# Reshaping a minibinder for thioredoxin

Our target is thioredoxin: MATIDVTEENFEQTVTSEGITLVDAWADWCGPCKRFAPVYEKASEEHTDATFAKLDTEANQGLASALEIQSIPTLMIFRDGILVFREAGALPPAALEDLLKQVKDLDMAEVRRQVEEQNAQQA

Our starting binder is: DELFEIAKKKLEEHGISYDYVALLFELQLKIGSRIAKERGEEDVEAIAERVVRNFLFIYRQLARQ

This is the structural model for those sequences.
Amino acid sequence: MATIDVTEENFEQTVTSEGITLVDAWADWCGPCKRFAPVYEKASEEHTDATFAKLDTEANQGLASALEIQSIPTLMIFRDGILVFREAGALPPAALEDLLKQVKDLDMAEVRRQVEEQNAQQA
Amino acid sequence: DELFEIAKKKLEEHGISYDYVALLFELQLKIGSRIAKERGEEDVEAIAERVVRNFLFIYRQLARQ
């Protein structure tokens, strides 16, 4: 098994880890979520250098609300604790693979520099 | 480049310049465009709106409240 469950209790710890963490927000009643699940699972087995987390939105309604999840599935990707990607809807397998490649290729030093500049402007 | 210009304009309507965190905006655009192409979506306005909505969430998480 290559996916882990996140809850309100371990979400922050999970997504603030060094490296790449994906979060698939889902629910049992969601047909598209069920169709995306095997795509996500397969990717988790092929990309063992990343953490593939699943968020059950029915079991974690407070967290889902805080994340402003209005449709499912919703995919979020964190790299080194920074939310770098968000997309509502199931991703086609080729798009997920392309996304992971681009997330791995992000210049995180530059991303951090841009974030620090933005935060300084708002202070 | 029609998608980029429309998305940039929509972002500016929220008071945000695309170049604040350009690398992440460009990631959202590239992947959002890829997804739209694979789904056969042709409504550039709708695609841009989705890209901007996703990016705005990221922006707000990065900005201190």
């Amino acid at each position: 098994m290559a996916t882990i469950d996140v809850t309100e209790e371990n979400f922050e710890q999970t997504v603030t880890s060094e490296g790449i963490t994906l979060v698939d927000a889902w629910a049992d009643w969601c047909g598209p979520c069920k169709r995306f699940a095997p795509v996500y699972e397969k990717a988790s087995e092929e990309h063992t250098d990343a953490t593939f987390a699943k968020l059950d939105t029915e079991a974690n309604q407070g967290l889902a609300s805080a994340l402003e999840i209005q449709s499912i599935p919703t995919l979020m990707i964190f790299r080194d604790g920074i939310l770098v990607f968000r997309e509502a809807g199931a991703l086609p397998p080729a798009a997920l693979e392309d996304l992971l490649k681009q997330v791995k290729d992000l210049d995180m030093a530059e991303v951090r520099r841009q974030v620090e500049e933005q935060n300084a402007q708002q202070a | 480049d029609e998608l980029f210009e429309i998305a940039k304009k929509k972002l500016e309507e929220h008071g945000i310049s695309y170049d604040y965190v350009a690398l992440l905006f460009e990631l959202q655009l590239k992947i959002g465009s890829r997804i739209a192409k694979e789904r056969g979506e042709e409504d550039v306005e709708a695609i841009a709106e989705r890209v901007v909505r996703n990016f705005l969430f990221i922006y707000r998480q990065l900005a201190r409240q």

The structures and binding effects I describe all come from computation, and none has been measured.

## Helix 2 and the target's strand

We begin with three mutations in the binder's helix 2: Leu24Trp, Gln28Tyr and Ile31Tyr. Leu24 rests against the target's Val84, Leu106 and Val111. Gln28 lies on target Phe85 and hydrogen-bonds to the Arg86 backbone, while Ile31 touches target Phe85, Asp98 and Leu99.

With these mutations, the binder is expected to bind far less tightly. No reliable bound structure emerges. Three bulky rings may overcrowd this face of the helix, but I can't single one out.

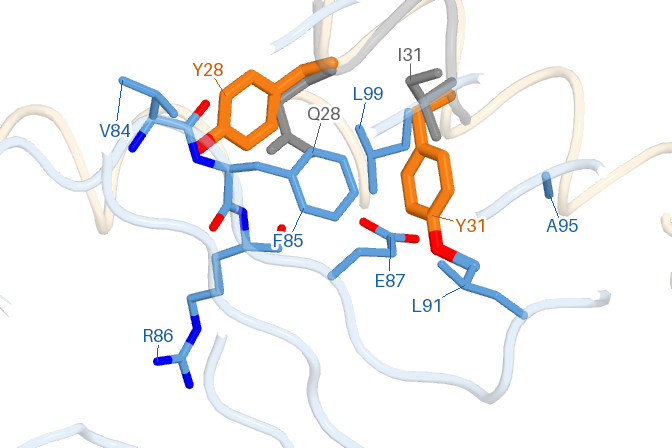
Ile31Tyr and Gln28Tyr near target Phe85, Arg86 and Leu99, with old side chains gray, new ones orange and target residues blue. Dashes in these pictures mark polar contacts in a single prediction; the text follows the consensus of the predictions, so the two can differ.

Back on the starting design, take Leu23Phe and Ile35Leu. Leu23 touches target Glu110 and Val111, and its backbone hydrogen-bonds to Gln114. Ile35 meets target Glu87 and Leu91.

I'd call this pair a predicted loser for binding, by a wide margin. Leu35 keeps the same partners, but Phe23 retains only Glu110. Although new contacts appear elsewhere, the ring may fit poorly beside target Val111 and Gln114.

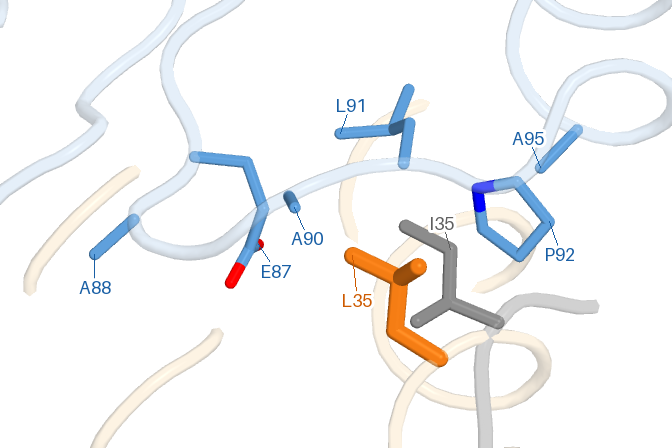
Ile35Leu beside target Glu87 and Leu91.

The next mutant combines Val21Leu in helix 2 with Asn54Asp in helix 3. Val21 just grazes target Gln114. Asn54 lies against target Arg86, hydrogen-bonding to its backbone and to Glu87.

The computed outcome for binding is essentially no change, so the starting design remains the current lead. Leu21 reaches target Gln114 and Val115. Asp54 forms a salt bridge with target Arg86 and a hydrogen bond to the Ala88 backbone, but sits near the negative Glu87. Attraction and repulsion may cancel.

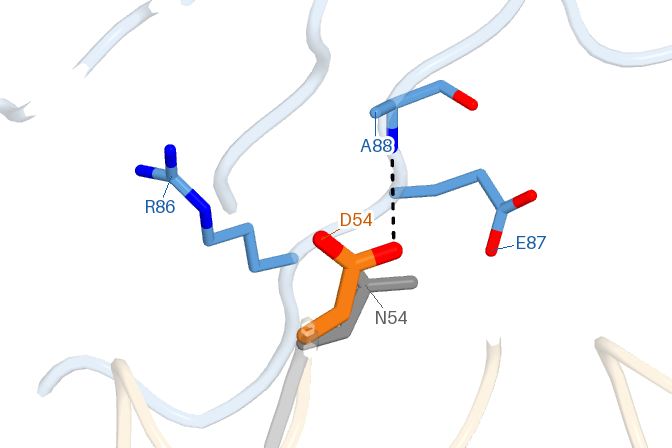
Asn54Asp beside target Arg86, Glu87 and Ala88.

Now consider Tyr20Lys, Gln28Phe and Glu38Arg, all along helix 2. Tyr20 brushes target Gln114, Gln118 and Gln121. Gln28 holds the target's strand at Phe85 and Arg86, and Glu38 leans on target Pro92.

This variant is predicted to associate far less readily than the current lead. Its placement is too uncertain to read contacts from. Phenylalanine lacks glutamine's hydrogen-bonding amide, which is one possible cost among three mutations.

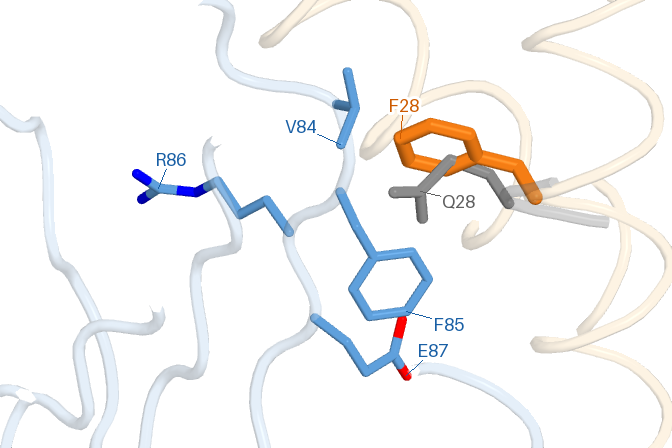
Gln28Phe near target Val84, Phe85 and Arg86.

## Along the target's C-terminal helices and the neighbouring strand

Our next mutant carries Asp19Glu and Tyr20Asp in helix 2, with Ala63Leu in helix 3. Asp19 has no lasting partner, Tyr20 only skims its three target glutamines, and Ala63 scarcely reaches target Asn119 and Gln122.

For binding thioredoxin, the prediction is favorable, and this becomes the current lead. Glu19 and Asp20 make only glancing contact, but Leu63 settles against target Gln118 and Gln122. The longer side chain plausibly covers surface that alanine leaves bare, though all three mutations share the credit.

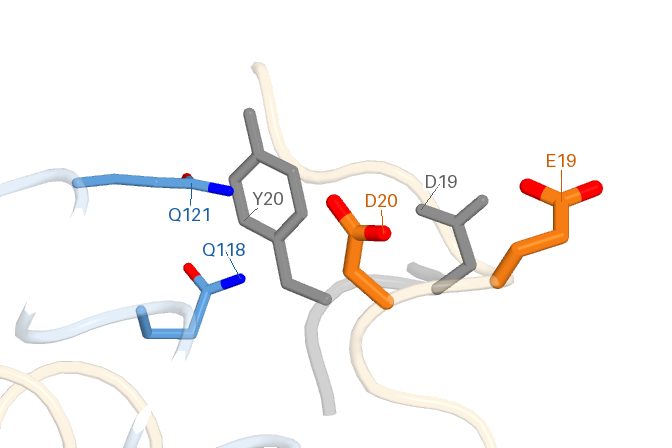
Tyr20Asp and Asp19Glu, with target Gln118 and Gln121.

To that design we add Gln28Tyr and Ile58Trp. Gln28 contacts target Phe85 and the Arg86 backbone, while Ile58, in helix 3, spans target Leu83, Phe85 and Arg86.

With these applied, predicted binding is greatly reduced. Tyr28 keeps glutamine's contacts and adds target Val84. Trp58 touches target Leu83 and hydrogen-bonds to its backbone, but lets go of Phe85 and Arg86. I suspect the larger side chains keep the helices from sitting properly on the strand.

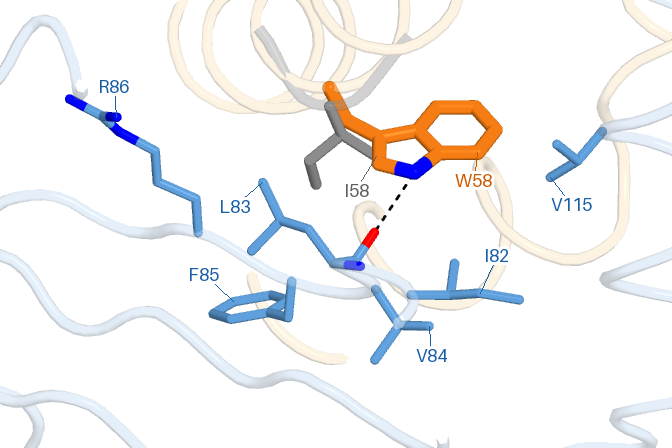
Ile58Trp beside target Leu83, Phe85 and Arg86.

Returning to the current lead, we try Leu23Pro and Lys30Arg in helix 2. Leu23 sits against target Glu110 and Val111, and Lys30 against target Gln102.

With this pair, the binder is expected to bind more tightly, and both are carried forward. Pro23 nestles against target Val111 and Gln114. Proline often disrupts helices, but tends to be better tolerated near their beginnings. Arg30 keeps the Gln102 contact and adds a salt bridge to target Asp98. Either change could account for the gain.

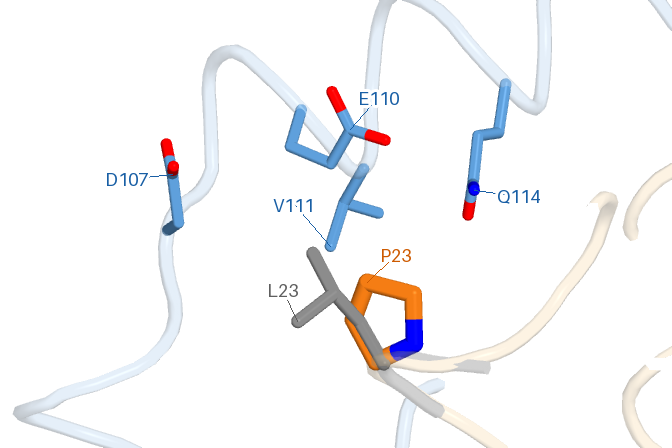
Leu23Pro near target Glu110, Val111 and Gln114.

What about Leu27Val with Leu63Phe? Leu27, midway along helix 2, touches target Val84, Phe85 and Gln102. Leu63 rests on target Gln118, and its backbone hydrogen-bonds to Gln122.

On the prediction, I'd call this a loser for binding. Val27 touches target Gln102 and Leu106 but no longer reaches the strand. Phe63 meets target Val115 and Gln118, while the binder's Tyr59 stops packing against that glutamine. Valine may be too short, or the new ring may displace its neighbour.

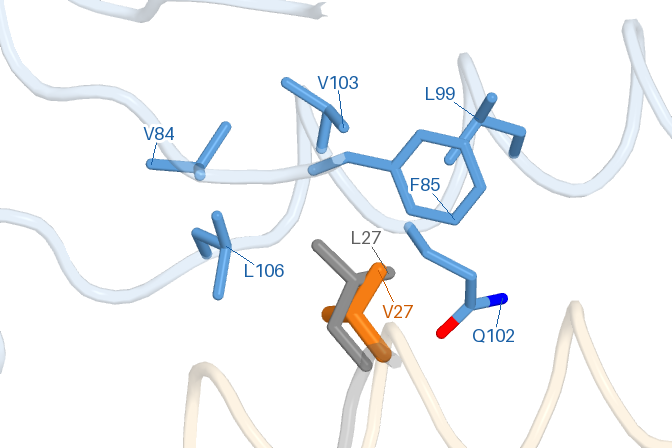
Leu27Val among target Val84, Phe85, Gln102 and Leu106.

Next come Glu26Lys and Ile31Ser, both in helix 2. Glu26 has no persistent contact with thioredoxin, whereas Ile31 touches target Phe85, Asp98 and Leu99.

The computed outcome for binding is an improvement, and this mutant becomes the current lead. Lys26 still has no partner, and Ser31 keeps only Phe85. However, binder Arg30 gains a hydrogen bond to target Gln102, and binder Arg39 gains a salt bridge to target Glu87 and a hydrogen bond to the Ala88 backbone. Perhaps the smaller residue lets the helix settle, though the charge reversal could also contribute.

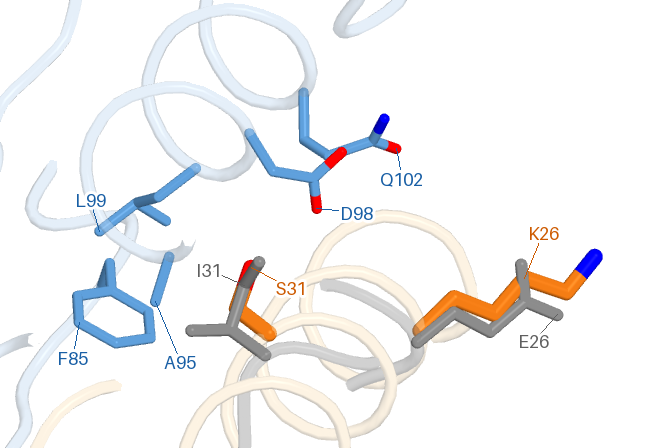
Ile31Ser and Glu26Lys, with target Phe85, Asp98 and Leu99.

## Around the target's Arg86 and Glu87

From there we make Ala22Met and Phe57Gln. Ala22, in helix 2, only grazes target Gln114. Phe57, in helix 3, spreads over target Leu67, Glu68, Leu83 and Arg86.

The modelled variant associates much less readily than the current lead. Met22 remains peripheral. Gln57 hydrogen-bonds to target Arg86 but abandons the ring's other partners, and binder Asn54 loses its hold on that arginine. Losing the aromatic packing seems the likeliest cause.

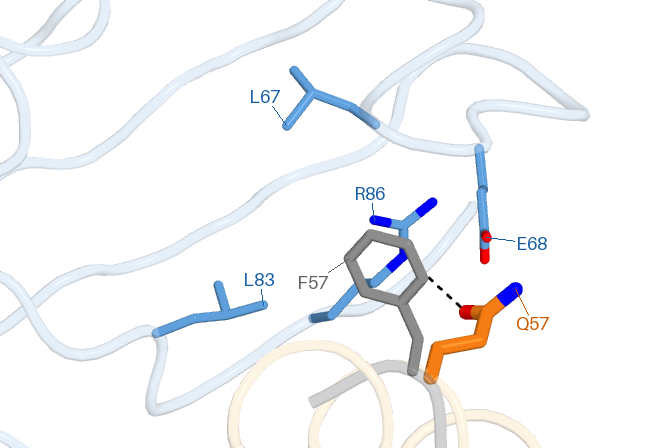
Phe57Gln near target Leu67, Glu68, Leu83 and Arg86.

Now take Gln28Arg, Ile58Gln and Arg64Tyr. Gln28 and Ile58 both contact target Phe85 and Arg86, with Ile58 also reaching Leu83. Arg64, at the end of helix 3, lightly brushes target Glu68.

Here the binding prediction is strongly unfavorable. There is no dependable bound arrangement to inspect. My guess is that a charge and a polar amide are costly to bury against the strand's hydrophobic side chains.

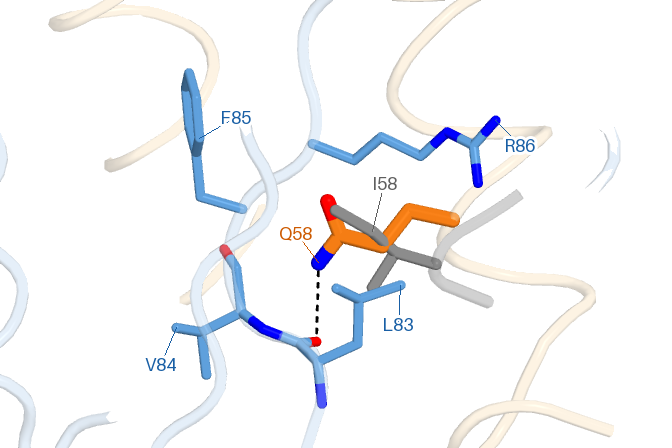
Ile58Gln near target Leu83, Phe85 and Arg86.

The next mutant is Arg39Ile with Arg60Gly. Arg39, in helix 2, pairs with target Glu87 and hydrogen-bonds to the backbone of Ala88 and Ala90. Arg60, in helix 3, pairs with target Glu68.

With both applied, binding is expected to fall sharply. Neither replacement keeps a stable contact, so both salt bridges disappear. That probably matters, and glycine's flexibility may also loosen helix 3.

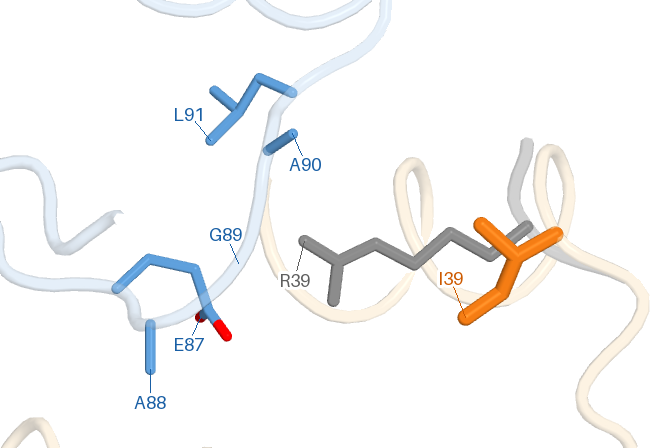
Arg39Ile near target Glu87, Ala88 and Ala90.

Within helix 3, we try Asn54Gly and Phe57Asp. Asn54 hydrogen-bonds to the target's Arg86 backbone and Glu87, while Phe57 covers the patch around target Leu67 and Leu83.

With these two, the binder is expected to bind much less tightly. Both positions disengage, and binder Arg39 loses its salt bridge to target Glu87. Glycine has no side chain to offer, and aspartate seems ill suited to a greasy patch bordered by target Glu68.

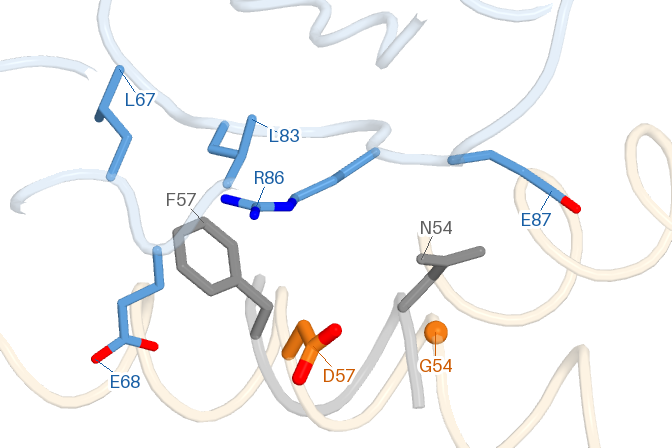
Phe57Asp and Asn54Gly, with target Glu68, Leu83, Arg86 and Glu87.

## The rim and centre of the interface

Consider Glu38Ile with Tyr59Ser. Glu38 touches Pro92 in a target loop. Tyr59, in helix 3, lies against target Gln118 and hydrogen-bonds to it.

I'd call this a heavy loser for predicted binding. Ile38 still touches Pro92, but Ser59 loses contact, and binder Asn54 separates from target Arg86. Serine keeps a hydroxyl yet apparently lacks tyrosine's reach, though I can't exclude a cost from Ile38.

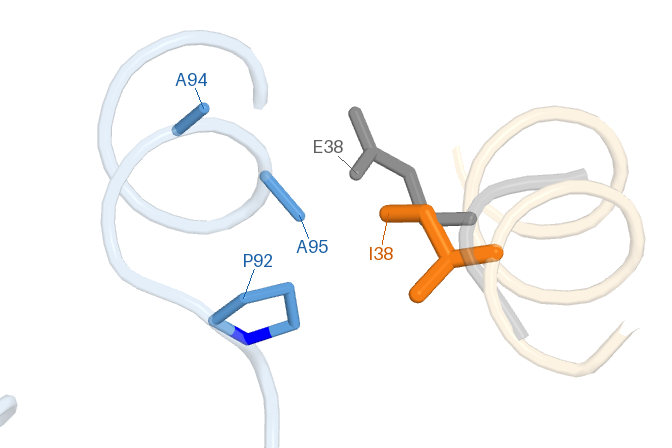
Glu38Ile beside target Pro92, Ala94 and Ala95.

Next we make Arg50Val and Phe57Gly in helix 3. Arg50 forms a salt bridge with target Glu87, and Phe57 lies across target Leu67, Glu68, Leu83 and Arg86.

The computed outcome for binding is a steep decline. Val50 hardly reaches Glu87, and Gly57 only skims Leu83 and Arg86. A charge pair and a broad packing surface vanish together, and either loss could be responsible.

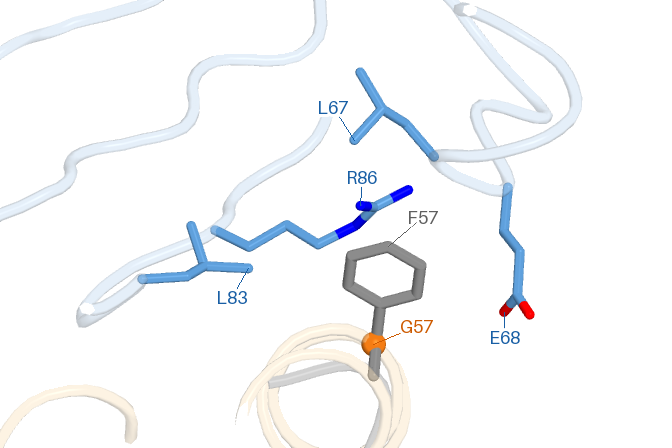
Phe57Gly near target Leu67, Glu68, Leu83 and Arg86.

Another mutant pairs Asn54Glu with Phe57Gln. In the current lead, Asn54 engages target Arg86 and Glu87, while Phe57 touches that arginine and the adjoining hydrophobic patch.

This variant is predicted to associate far less readily. Glu54 gains a salt bridge to target Arg86 and a hydrogen bond to the Ala88 backbone, but approaches the like-charged Glu87. Gln57 touches only Arg86. Aspartate makes a similar trade at position 54 in our earlier neutral mutant, so I suspect the missing ring.

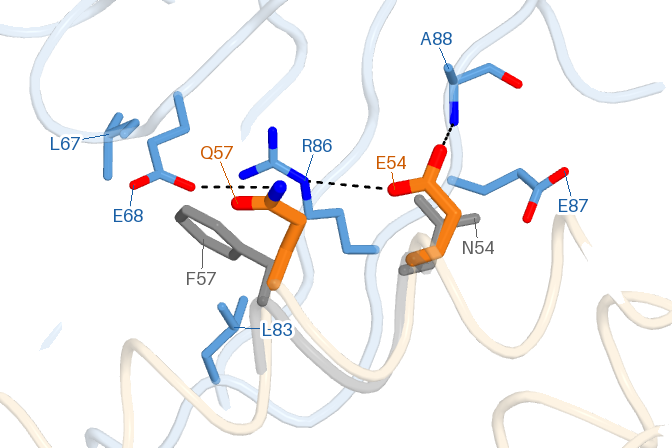
Phe57Gln and Asn54Glu, with target Leu83, Arg86 and Glu87.

In helix 2, we turn to Leu27Gln and Arg39Ser. Leu27 now sits among target Val84, Gln102, Val103 and Leu106. Arg39 holds target Glu87 and the backbone just beyond it.

For thioredoxin binding, this pair is modelled as highly unfavorable. Gln27 hydrogen-bonds to the target's Val84 backbone and shifts onto Phe85 and Leu99, while Ser39 finds no lasting partner. The new contacts presumably can't repay the lost hydrophobic fit and arginine network.

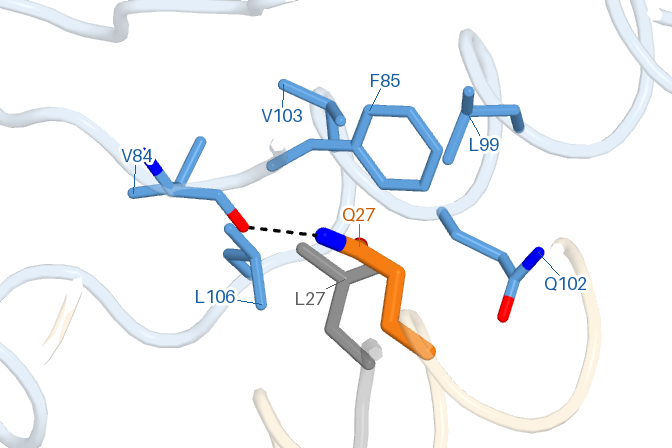
Leu27Gln among target Val84, Phe85, Leu99 and Leu106.

Now take Ile35Val and Leu63Lys. Ile35 rests on target Leu91, and Leu63 on target Gln118 and Gln122.

With these applied, computed binding is much reduced. Val35 still touches Leu91, but Lys63 only brushes target Asn119 and Gln122, and binder Arg39 loses its salt bridge to target Glu87. Weaker packing at both ends of the interface may be the reason.

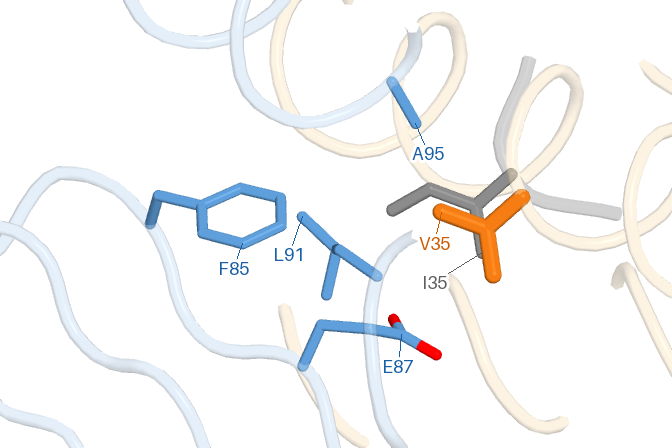
Ile35Val near target Glu87 and Leu91.

## The whole interface

Our best design carries Asp19Glu, Tyr20Asp, Leu23Pro, Glu26Lys, Lys30Arg, Ile31Ser and Ala63Leu. It is predicted to bind far better than the starting design, with a confidently modelled interface.

Its sequence is: DELFEIAKKKLEEHGISYEDVAPLFKLQLRSGSRIAKERGEEDVEAIAERVVRNFLFIYRQLLRQ

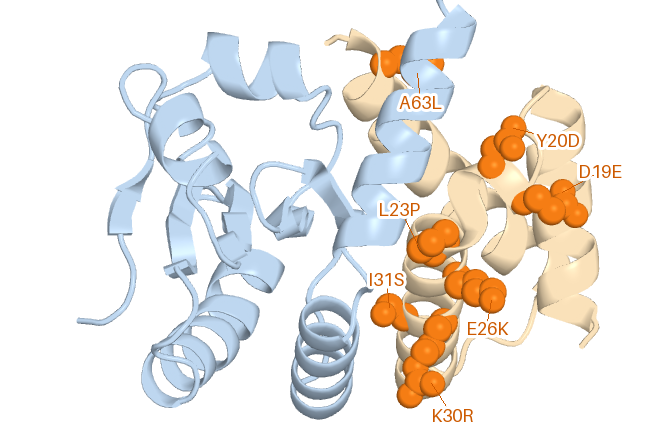
The final complex, with thioredoxin pale blue, the binder pale orange and side chains that differ from the start as orange spheres.

So what does thioredoxin want from a binder? Every mutant changes several residues, so lessons about single positions are inferences. At the centre, the predictions favor hydrophobic side chains that fit around the target's strand: leucines at binder positions 24 and 27, isoleucine at 58 and phenylalanine at 57. Beside them, the binder's Gln28 and Asn54 hydrogen-bond to the backbone of target Arg86.

Around that centre, they favor arginines facing acids: binder positions 30 and 34 toward target Asp98, 39 and 50 toward Glu87, and 60 toward Glu68. They also favor the binder's compact Pro23 and small Ser31, with its Tyr59 and Leu63 reaching the target's C-terminal helix.

The predictions argue against crowding the centre with extra rings, replacing binder positions 27, 57 or 58 with polar residues, and stripping away the salt-bridging arginines. In these models, a new hydrogen bond at the centre does not make up for the packing it replaces.